# Variants of an antibody Fv against a peptidylprolyl isomerase

A loop tyrosine marks this site on the target, a mammalian peptidylprolyl isomerase. The site also includes a cluster of aromatic and aliphatic side chains and a loop rich in glycine and proline.

Target sequence: MRESKRSNQSEEKNQERVELRNPRKSSSNQGQRGRTFPKKGQTCVVHYTGMLQNGKKFDSSRDRNKPFKFRIGKQEVIKGFEEGAAQMSLGQRAKLTCTPDVAYGATGHPGVIPPNATLIFDVELLNLE

Starting binder: VH: QVQLQESGPGLVKPSETLSLTCTVSGFPLTQHAGHWVRQAPGKGLEWLGVILFMNLTFYNTPFTSRLTISVDTSKNQFSLKLSSVTAADTAVYYCARLSDSYLDHWGQGTLVTVSS VL: EIVLTQSPDFQSVTPKEKVTITCRASQSVSSKLHWYQQKPDQSPKLLIKHASTLVSGIPSRFSGSGSGTDFTLTINSLEAEDAATYYCQQGYSKYLTFGQGTKLEIK

A model of the two together, with the target as the first chain:
């Protein structure tokens, strides 16, 4: 069983982080008492940085200085991102690792995302609307 | 069967916003990026831009200030908005699907005329 | 920006002759160069992918060659139905580009 790292790793320097991997196994989170989680149909307001496994950034809402909004449960984002965000509490910052089958798949995009790429998203859940 | 179909007004007044929607079937937009390409009467093909899911967009440089491409993957639709249009924006507008590095399927195209 | 320059812009050709159209890229695109045919009032149709791979259903009289910066589309024995405009397209960059087109007409 992959457990989230329980210790606050000094190298992270952020609030609690949650690491997600294959979306097919990630519904067993233990919610913390008093934390707020997204509900289906709510708008999640996030900042994110998307990276390839080698650390190369391909997109960032922070570079645009504009939070990204999406409705959770409405298939508005890649499956891995949606499943990971659903497990985040309001204010949490986490790393989501998305395999190709729940990311950009076999297609990718020329010069940016290779075919069959595993993607890493550094996500901060800023607000629920 | 893979299909793409453009829809939207065929006539737009100068200075207003051209707005088109591409409805796709036979594939999810989470697997294939949606592209817009246009062709002015008697002219060549001009790539406008692409949207990947999560609103990652790349626009052809002349259009970066006027072009917005958006996607609704739950409806299998992606859209084009081109603001502040002039007669130079009169063209047939195509939506197309990228596979690998080529556009393997195209809509039938829709003529948009910019005129008073 | 990767500029694709086709040659010629226009050619009037006799049926059954061999036709050669070139596409030159302003920088290497490896083999990510693709060819399309567009007949009047129709959408473009993919003919050749990856410089030289014939798309299923396209007649074998069409062939493509090249890599890097210099590419060629060949029609070995022109048919009347091949009268159309032909475009090259690169998919190497995140910004796709097309050549300006080559119009073929039948004499």
């Amino acid at each position: 069983m992959r457990e989230s790292k329980r210790s606050n790793q000094s190298e992270e320097k952020n609030q609690e982080r949650v690491e997600l991997r294959n979306p097919r196994k990630s519904s067993s989170n233990q919610g913390q008492r008093g934390r707020t989680f997204p509900k289906k149909g709510q708008t999640c307001v996030v900042h994110y940085t998307g990276m390839l496994q080698n650390g190369k950034k391909f997109d960032s809402s922070r570079d645009r200085n504009k939070p990204f909004k999406f409705r959770i449960g409405k298939q508005e984002v890649i499956k891995g991102f949606e499943e990971g965000a659903a497990q985040m509490s309001l204010g949490q910052r986490a790393k989501l690792t998305c395999t190709p089958d729940v990311a950009y798949g076999a297609t990718g995009h020329p010069g940016v995302i290779p075919p069959n790429a595993t993607l890493i998203f550094d996500v901060e859940l800023l607000n629920l609307e | 069967q893979v299909q793409l179909q453009e829809s939207g007004p065929g006539l737009v007044k100068p200075s207003e916003t051209l707005s088109l929607t591409c409805t796709v079937s036979g594939f999810p937009l989470t697997q294939h990026a949606g592209h817009w390409v246009r062709q002015a009467p008697g002219k060549g093909l001009e790539w406008l831009g692409v949207i990947l899911f999560m609103n990652l967009t790349f626009y052809n440089t002349p259009f970066t200030s006027r072009l917005t491409i958006s996607v609704d993957t739950s409806k299998n639709q992606f859209s084009l908005k081109l603001s502040s249009v002039t007669a130079a924006d009169t063209a047939v507008y195509y939506c197309a699907r990228l596979s690998d590095s080529y556009l393997d399927h195209w809509g039938q195209g829709t003529l948009v005329t910019v005129s008073s | 920006e990767i500029v694709l320059t086709q040659s010629p812009d226009f050619q009037s050709v006799t049926p059954k002759e061999k036709v050669t159209i070139t596409c030159r890229a302003s920088q290497s695109v490896s083999s990510k160069l693709h060819w399309y045919q567009q007949k009047p009032d129709q959408s473009p149709k993919l003919l050749i992918k990856h410089a030289s791979t014939l798309v299923s259903g396209i007649p074998s009289r069409f062939s493509g060659s090249g890599s890097g910066t210099d590419f060629t589309l060949t029609i070995n024995s022109l048919e009347a139905e091949d009268a159309a405009t032909y475009y090259c397209q690169q998919g190497y960059s995140k910004y796709l580009t097309f050549g300006q087109g080559t119009k073929l007409e039948i004499k």

All structures, and every gain, loss or tie described here, are computational estimates rather than measurements. Binder residues carry the prefix H: (heavy chain) or L: (light chain), and target residues have none. Numbering is sequential along each chain.

## 1. L to P at position H:56

Within the binder, this mutation decreases predicted affinity for the target. H:L56, in CDR-H2, rests against D59, and proline does too, so the contacts do not explain the decline. Proline may restrict the loop's backbone unfavorably. The starting design remains the incumbent, the best design so far.

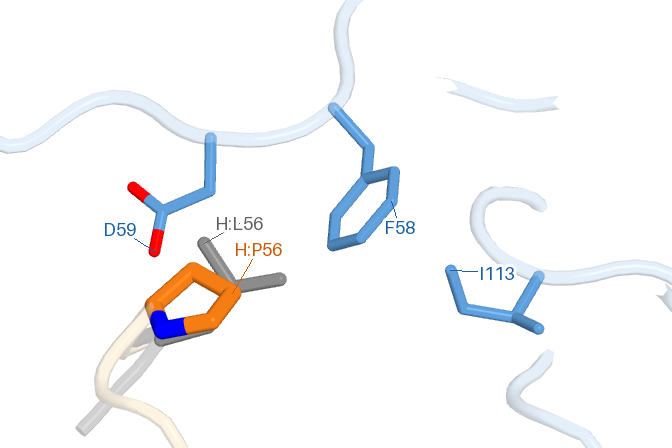
L to P at position H:56 is shown with F58, D59 and I113, with the old side chain gray, the new one orange and target residues blue. Only one of the repeated predictions is pictured each time, with dashes for its possible hydrogen bonds; a bond that most other predictions lack is treated as absent in the text.

## 2. L to Y at position H:52 and M to Y at position H:54

With both tyrosines in place, the binder is predicted to underperform the incumbent by a wide margin. H:L52 originally meets H109, while H:M54 sits among Y48, F68, V77, I78, F81 and F121. The variant cannot be placed reliably on the target, so its contacts are unknown. Crowding by the rings is plausible, but neither mutation can be blamed alone.

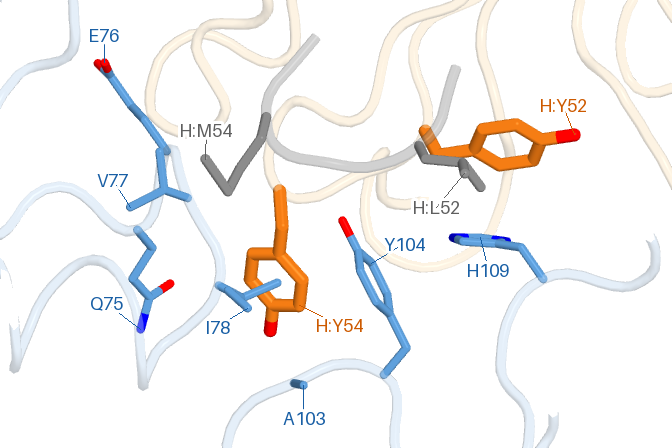
L to Y at position H:52 and M to Y at position H:54 are shown with target residues including V77, I78, Y104 and H109.

## 3. F to M at position H:53

In silico, this variant's affinity improves over the incumbent. Both side chains lie against I78 and Y104, and both residues form a backbone hydrogen bond to Y104. The unchanged contacts leave the gain unexplained, although flexible methionine may fit this hydrophobic surface better than a rigid ring. The mutation is carried forward.

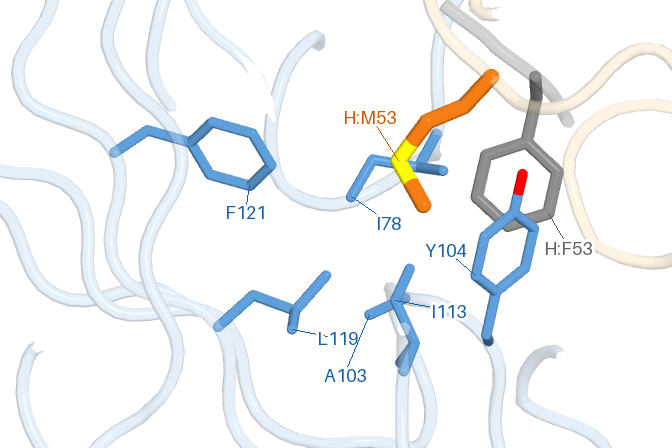
F to M at position H:53 is shown with target residues including I78, Y104 and F121.

## 4. A to P at position H:33

For the modelled complex, this is an affinity-enhancing mutation. H:A33, in CDR-H1, has no persistent target contact, whereas proline grazes T107 and G108. Meanwhile, H:L98 loses contact with P110. With so little new contact, the benefit may come from stiffening the loop. The variant becomes the incumbent.

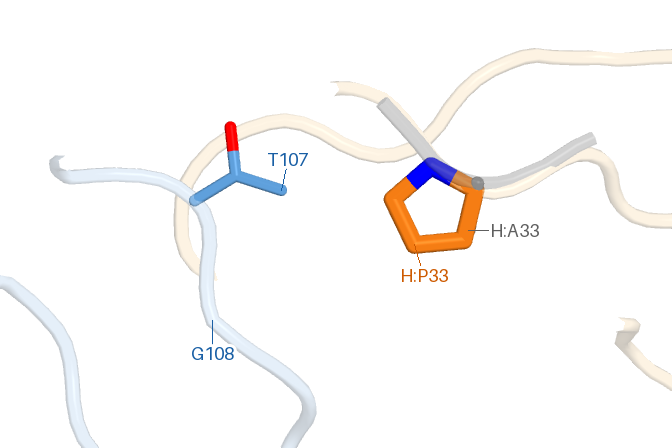
A to P at position H:33 is shown with T107 and G108.

## 5. V to E at position L:55

This mutation does not appreciably alter the binder's predicted affinity. Neither residue engages the target steadily from this CDR-L2 position, which may be why the charge is tolerated. H:Q31 loses a hydrogen bond to the D101 backbone at no evident cost. The incumbent stands.

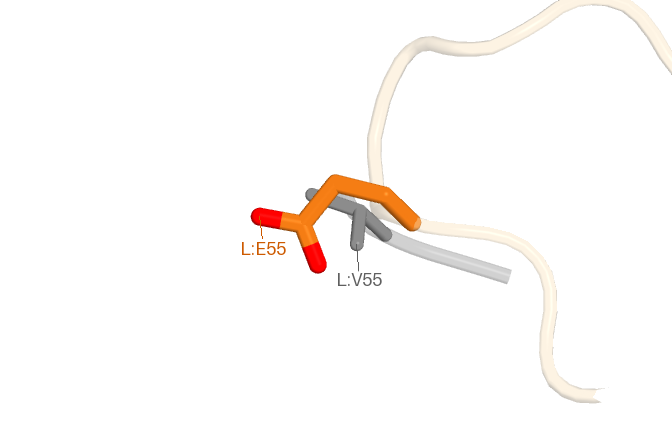
V to E at position L:55 is shown with no target residue near enough to draw.

## 6. H to F at position H:32 and S to N at position L:31

With these mutations in place, the binder is predicted to outperform the incumbent. H:H32 hydrogen-bonds to T107, whereas phenylalanine leans against it, plausibly using the threonine's nonpolar side. H:T30 gains contact with Q75 and H:Q31 with Y104, while H:L98 leaves T107. Position L:31 has no lasting target contact before or after. The contacts point toward the heavy-chain mutation, but no variant isolates it. Both are carried forward.

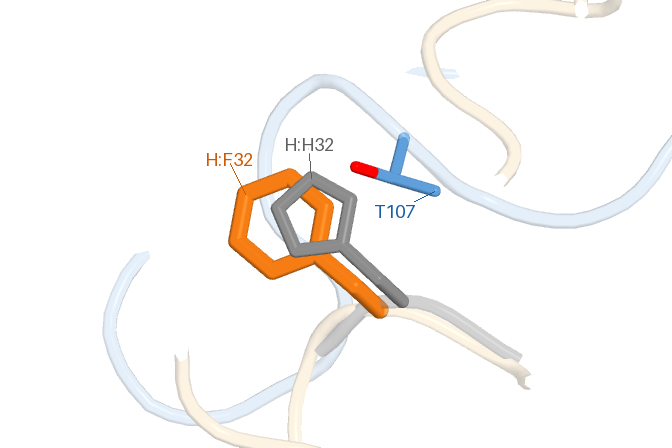
H to F at position H:32 is shown with T107.

## 7. M to P at position H:54

Computed affinity declines sharply relative to the incumbent. H:M54 reaches Y48, F68, V77, F81 and F121, but proline falls short of F81 and F121, suggesting that this hydrophobic pocket needs a longer side chain. CDR-H1 also loses contacts with Q75 and Y104, and new binder contacts with T107, E76 and F68 apparently do not compensate. Methionine stays.

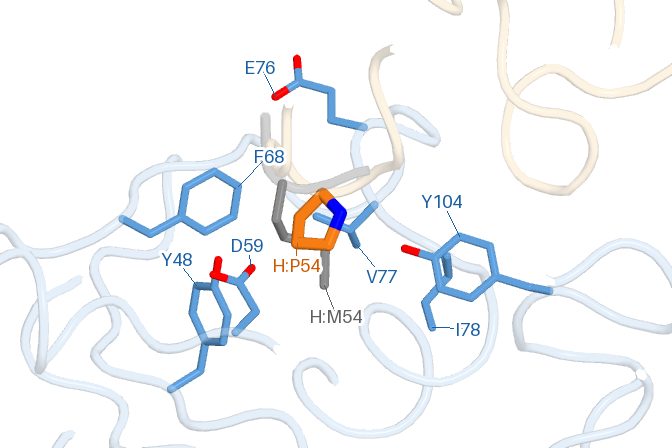
M to P at position H:54 is shown with target residues including Y48, F68 and V77.

## 8. S to A at position L:93

In the modelled complex, this mutation is essentially affinity-neutral. Serine and alanine both only brush P110 from CDR-L3, so the hydroxyl appears dispensable. A new hydrogen bond between the backbones of L:Y92 and G111 brings no clear benefit, and the mutation is not retained.

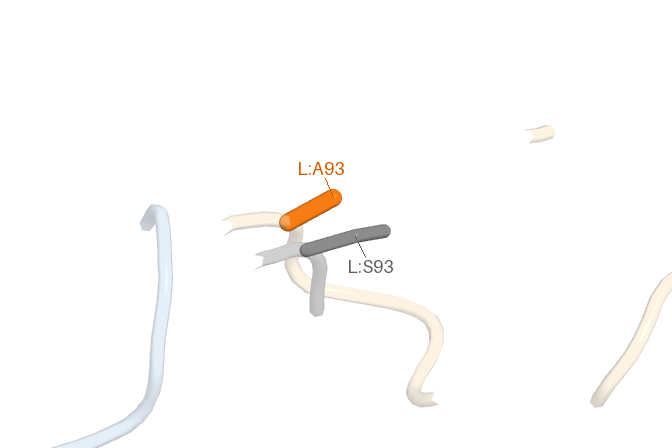
S to A at position L:93 is shown with no target residue within drawing range.

## 9. S to F at position L:93

This mutation leaves the binder's predicted affinity about the same. Despite its size, phenylalanine skims P110 just as serine does. The backbone hydrogen bond between L:Y92 and G111 appears, while that between L:K94 and P110 is lost. The incumbent is unchanged.

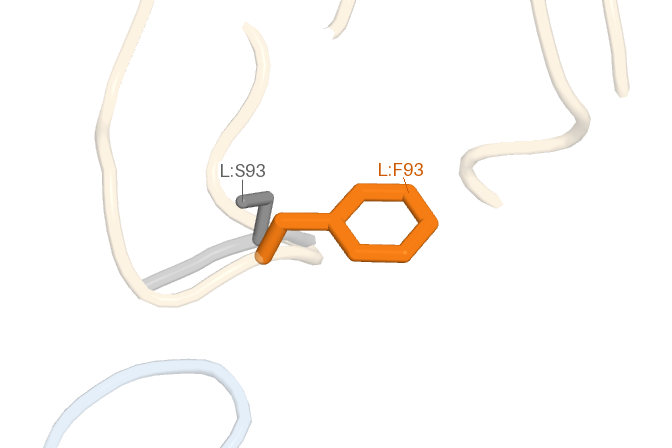
S to F at position L:93 is shown with no target residue close enough to include.

## 10. M to F at position H:53

With phenylalanine restored, the binder is expected to fall far below the incumbent. The ring keeps methionine's contacts with V77, I78 and Y104, but the backbone hydrogen bond to Y104 disappears. H:T30 loses Q75 and H:Q31 loses A103 and Y104, although H:M54 gains a backbone hydrogen bond to Y48. The ring may unsettle the neighboring CDR-H1. Methionine stays, in agreement with variant 3.

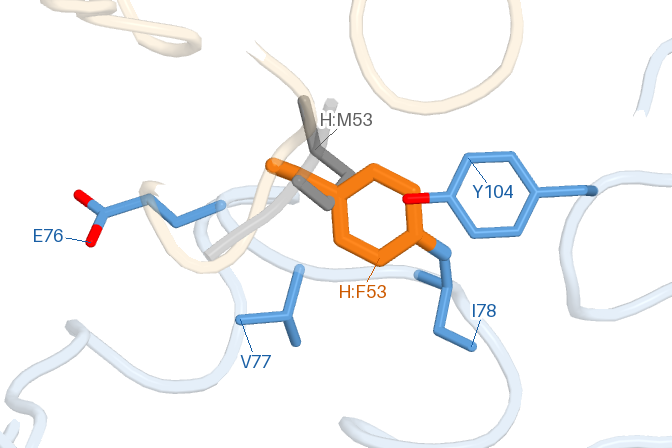
M to F at position H:53 is shown with E76, V77, I78 and Y104.

## 11. S to N at position L:93

In silico, this variant's affinity is on par with the incumbent. Asparagine keeps serine's glancing contact with P110 and adds an equally faint one with G111. The position seems too peripheral to discriminate among the side chains tried, and serine remains.

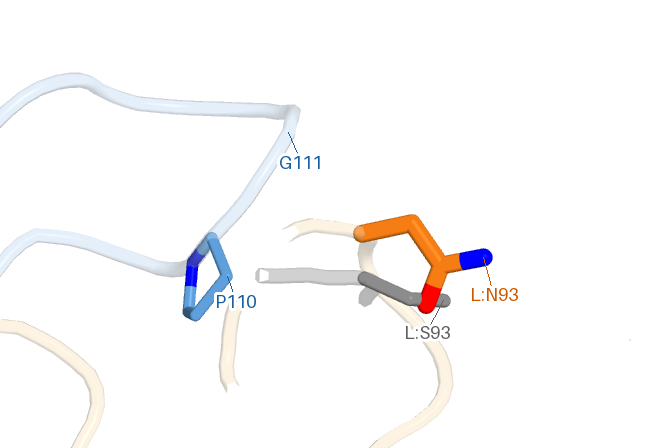
S to N at position L:93 is shown with P110 and G111.

## 12. V to S at position H:50 and S to L at position H:101

For the modelled complex, this pair is strongly affinity-reducing. H:V50 lies against H109, a contact that serine loses. At H:101, in CDR-H3, leucine replaces faint contacts with T107 and P110 by a firmer one with P110. H:Q31 loses D101, A103 and Y104, while H:T30 gains E76 and V77. Losing nonpolar support for H109 may contribute, but the mutations' effects cannot be separated. Neither is kept.

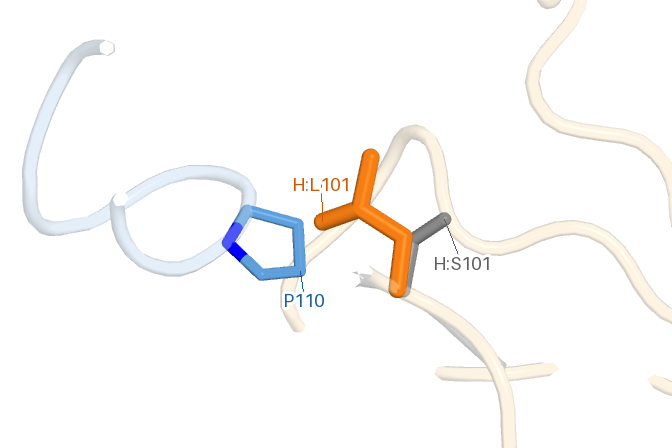
S to L at position H:101 is shown with P110, with the old binder superimposed on the new pose.

## 13. L to P at position H:52

This mutation lowers the binder's predicted affinity. H:L52 bridges Y104 and H109, whereas proline holds no stable target contact. CDR-H1 rearranges around T107 and loses contacts with Q75 and Y104, while H:M53 gains the target's F58. The missing bridge is a likely cause, and the incumbent stands.

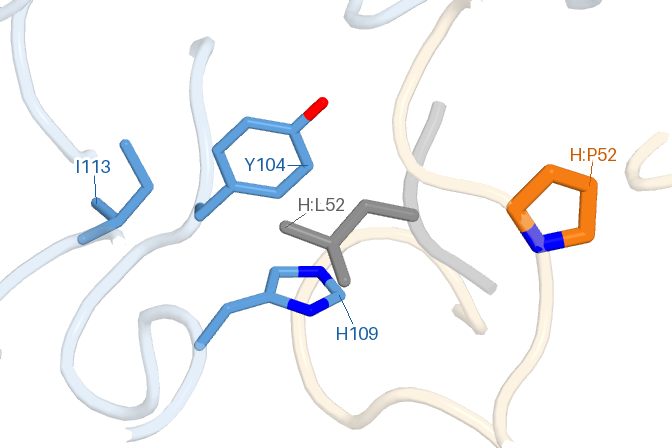
L to P at position H:52 is shown with Y104, H109 and I113.

## 14. M to F at position H:53 and D to Y at position H:100

With both mutations in place, the binder is predicted to underperform the incumbent greatly. H:F53 trades V77 for the target's F58, keeping I78, Y104 and the backbone hydrogen bond. H:D100 lightly touches A106, T107 and P115, whereas tyrosine settles against A106. H:T30 and H:Q31 lose the same contacts as in variant 10. That variant suggests phenylalanine alone could account for the decline, leaving tyrosine's effect uncertain. Neither is kept.

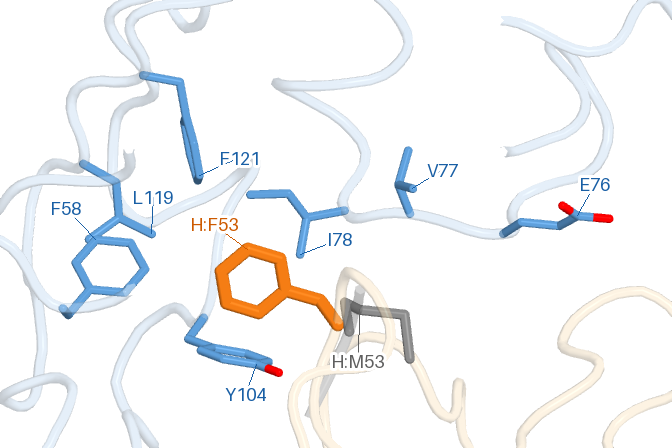
M to F at position H:53 is shown with target residues including F58, V77, I78 and Y104.

## 15. L to T at position H:52

Computed affinity declines steeply relative to the incumbent. Threonine preserves leucine's contact with Y104 and adds a hydrogen bond to it, but loses H109. H:Q31 loses A103 and Y104, and H:P33 loses Y104, while H:T73 gains a hydrogen bond to the E76 backbone. Together with variant 13, this suggests that spanning Y104 and H109 matters more than an added polar bond. Leucine stays.

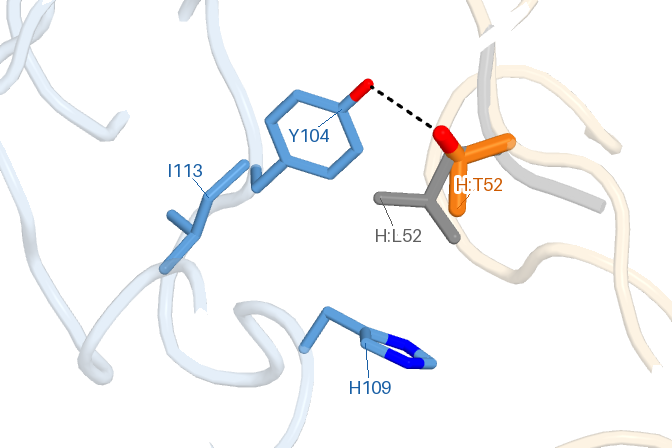
L to T at position H:52 is shown with Y104, H109 and I113.

## Final design and the target's preferences

Variant 6 is the best overall, with predicted affinity far above that of the start. It carries H:F32, H:P33, H:M53 and L:N31.

Final binder: VH: QVQLQESGPGLVKPSETLSLTCTVSGFPLTQFPGHWVRQAPGKGLEWLGVILMMNLTFYNTPFTSRLTISVDTSKNQFSLKLSSVTAADTAVYYCARLSDSYLDHWGQGTLVTVSS VL: EIVLTQSPDFQSVTPKEKVTITCRASQSVSNKLHWYQQKPDQSPKLLIKHASTLVSGIPSRFSGSGSGTDFTLTINSLEAEDAATYYCQQGYSKYLTFGQGTKLEIK

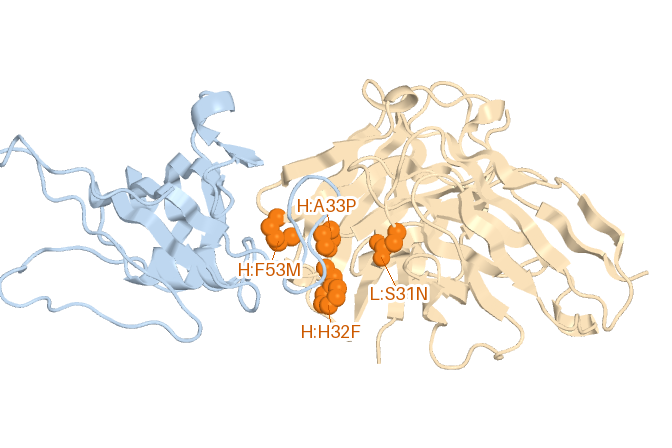
The final complex is shown with the target pale blue, the binder pale orange and side chains that differ from the start as orange spheres.

The predictions favor an interface built around a hydrophobic CDR-H2. Long, flexible methionines suit H:54, in the pocket lined by Y48, F68, V77, F81 and F121, and H:53, against V77, I78 and Y104. Leucine at H:52 spans Y104 and H109, with H:V50 and H:F58 also supporting H109.

In CDR-H1, the predictions favor proline at H:33 and, less certainly, phenylalanine at H:32. Contact between H:Q31 and Y104 seems worth preserving, since many poorer variants lose it. The light chain engages H109, P110 and V112 through L:K94, while the mutations tried at L:55 and L:93 make little difference.

The predictions disfavor proline at H:52, H:54 or H:56, phenylalanine at H:53 and threonine at H:52. Tyrosines at H:52 and H:54, and serine at H:50 with leucine at H:101, are disfavored as pairs.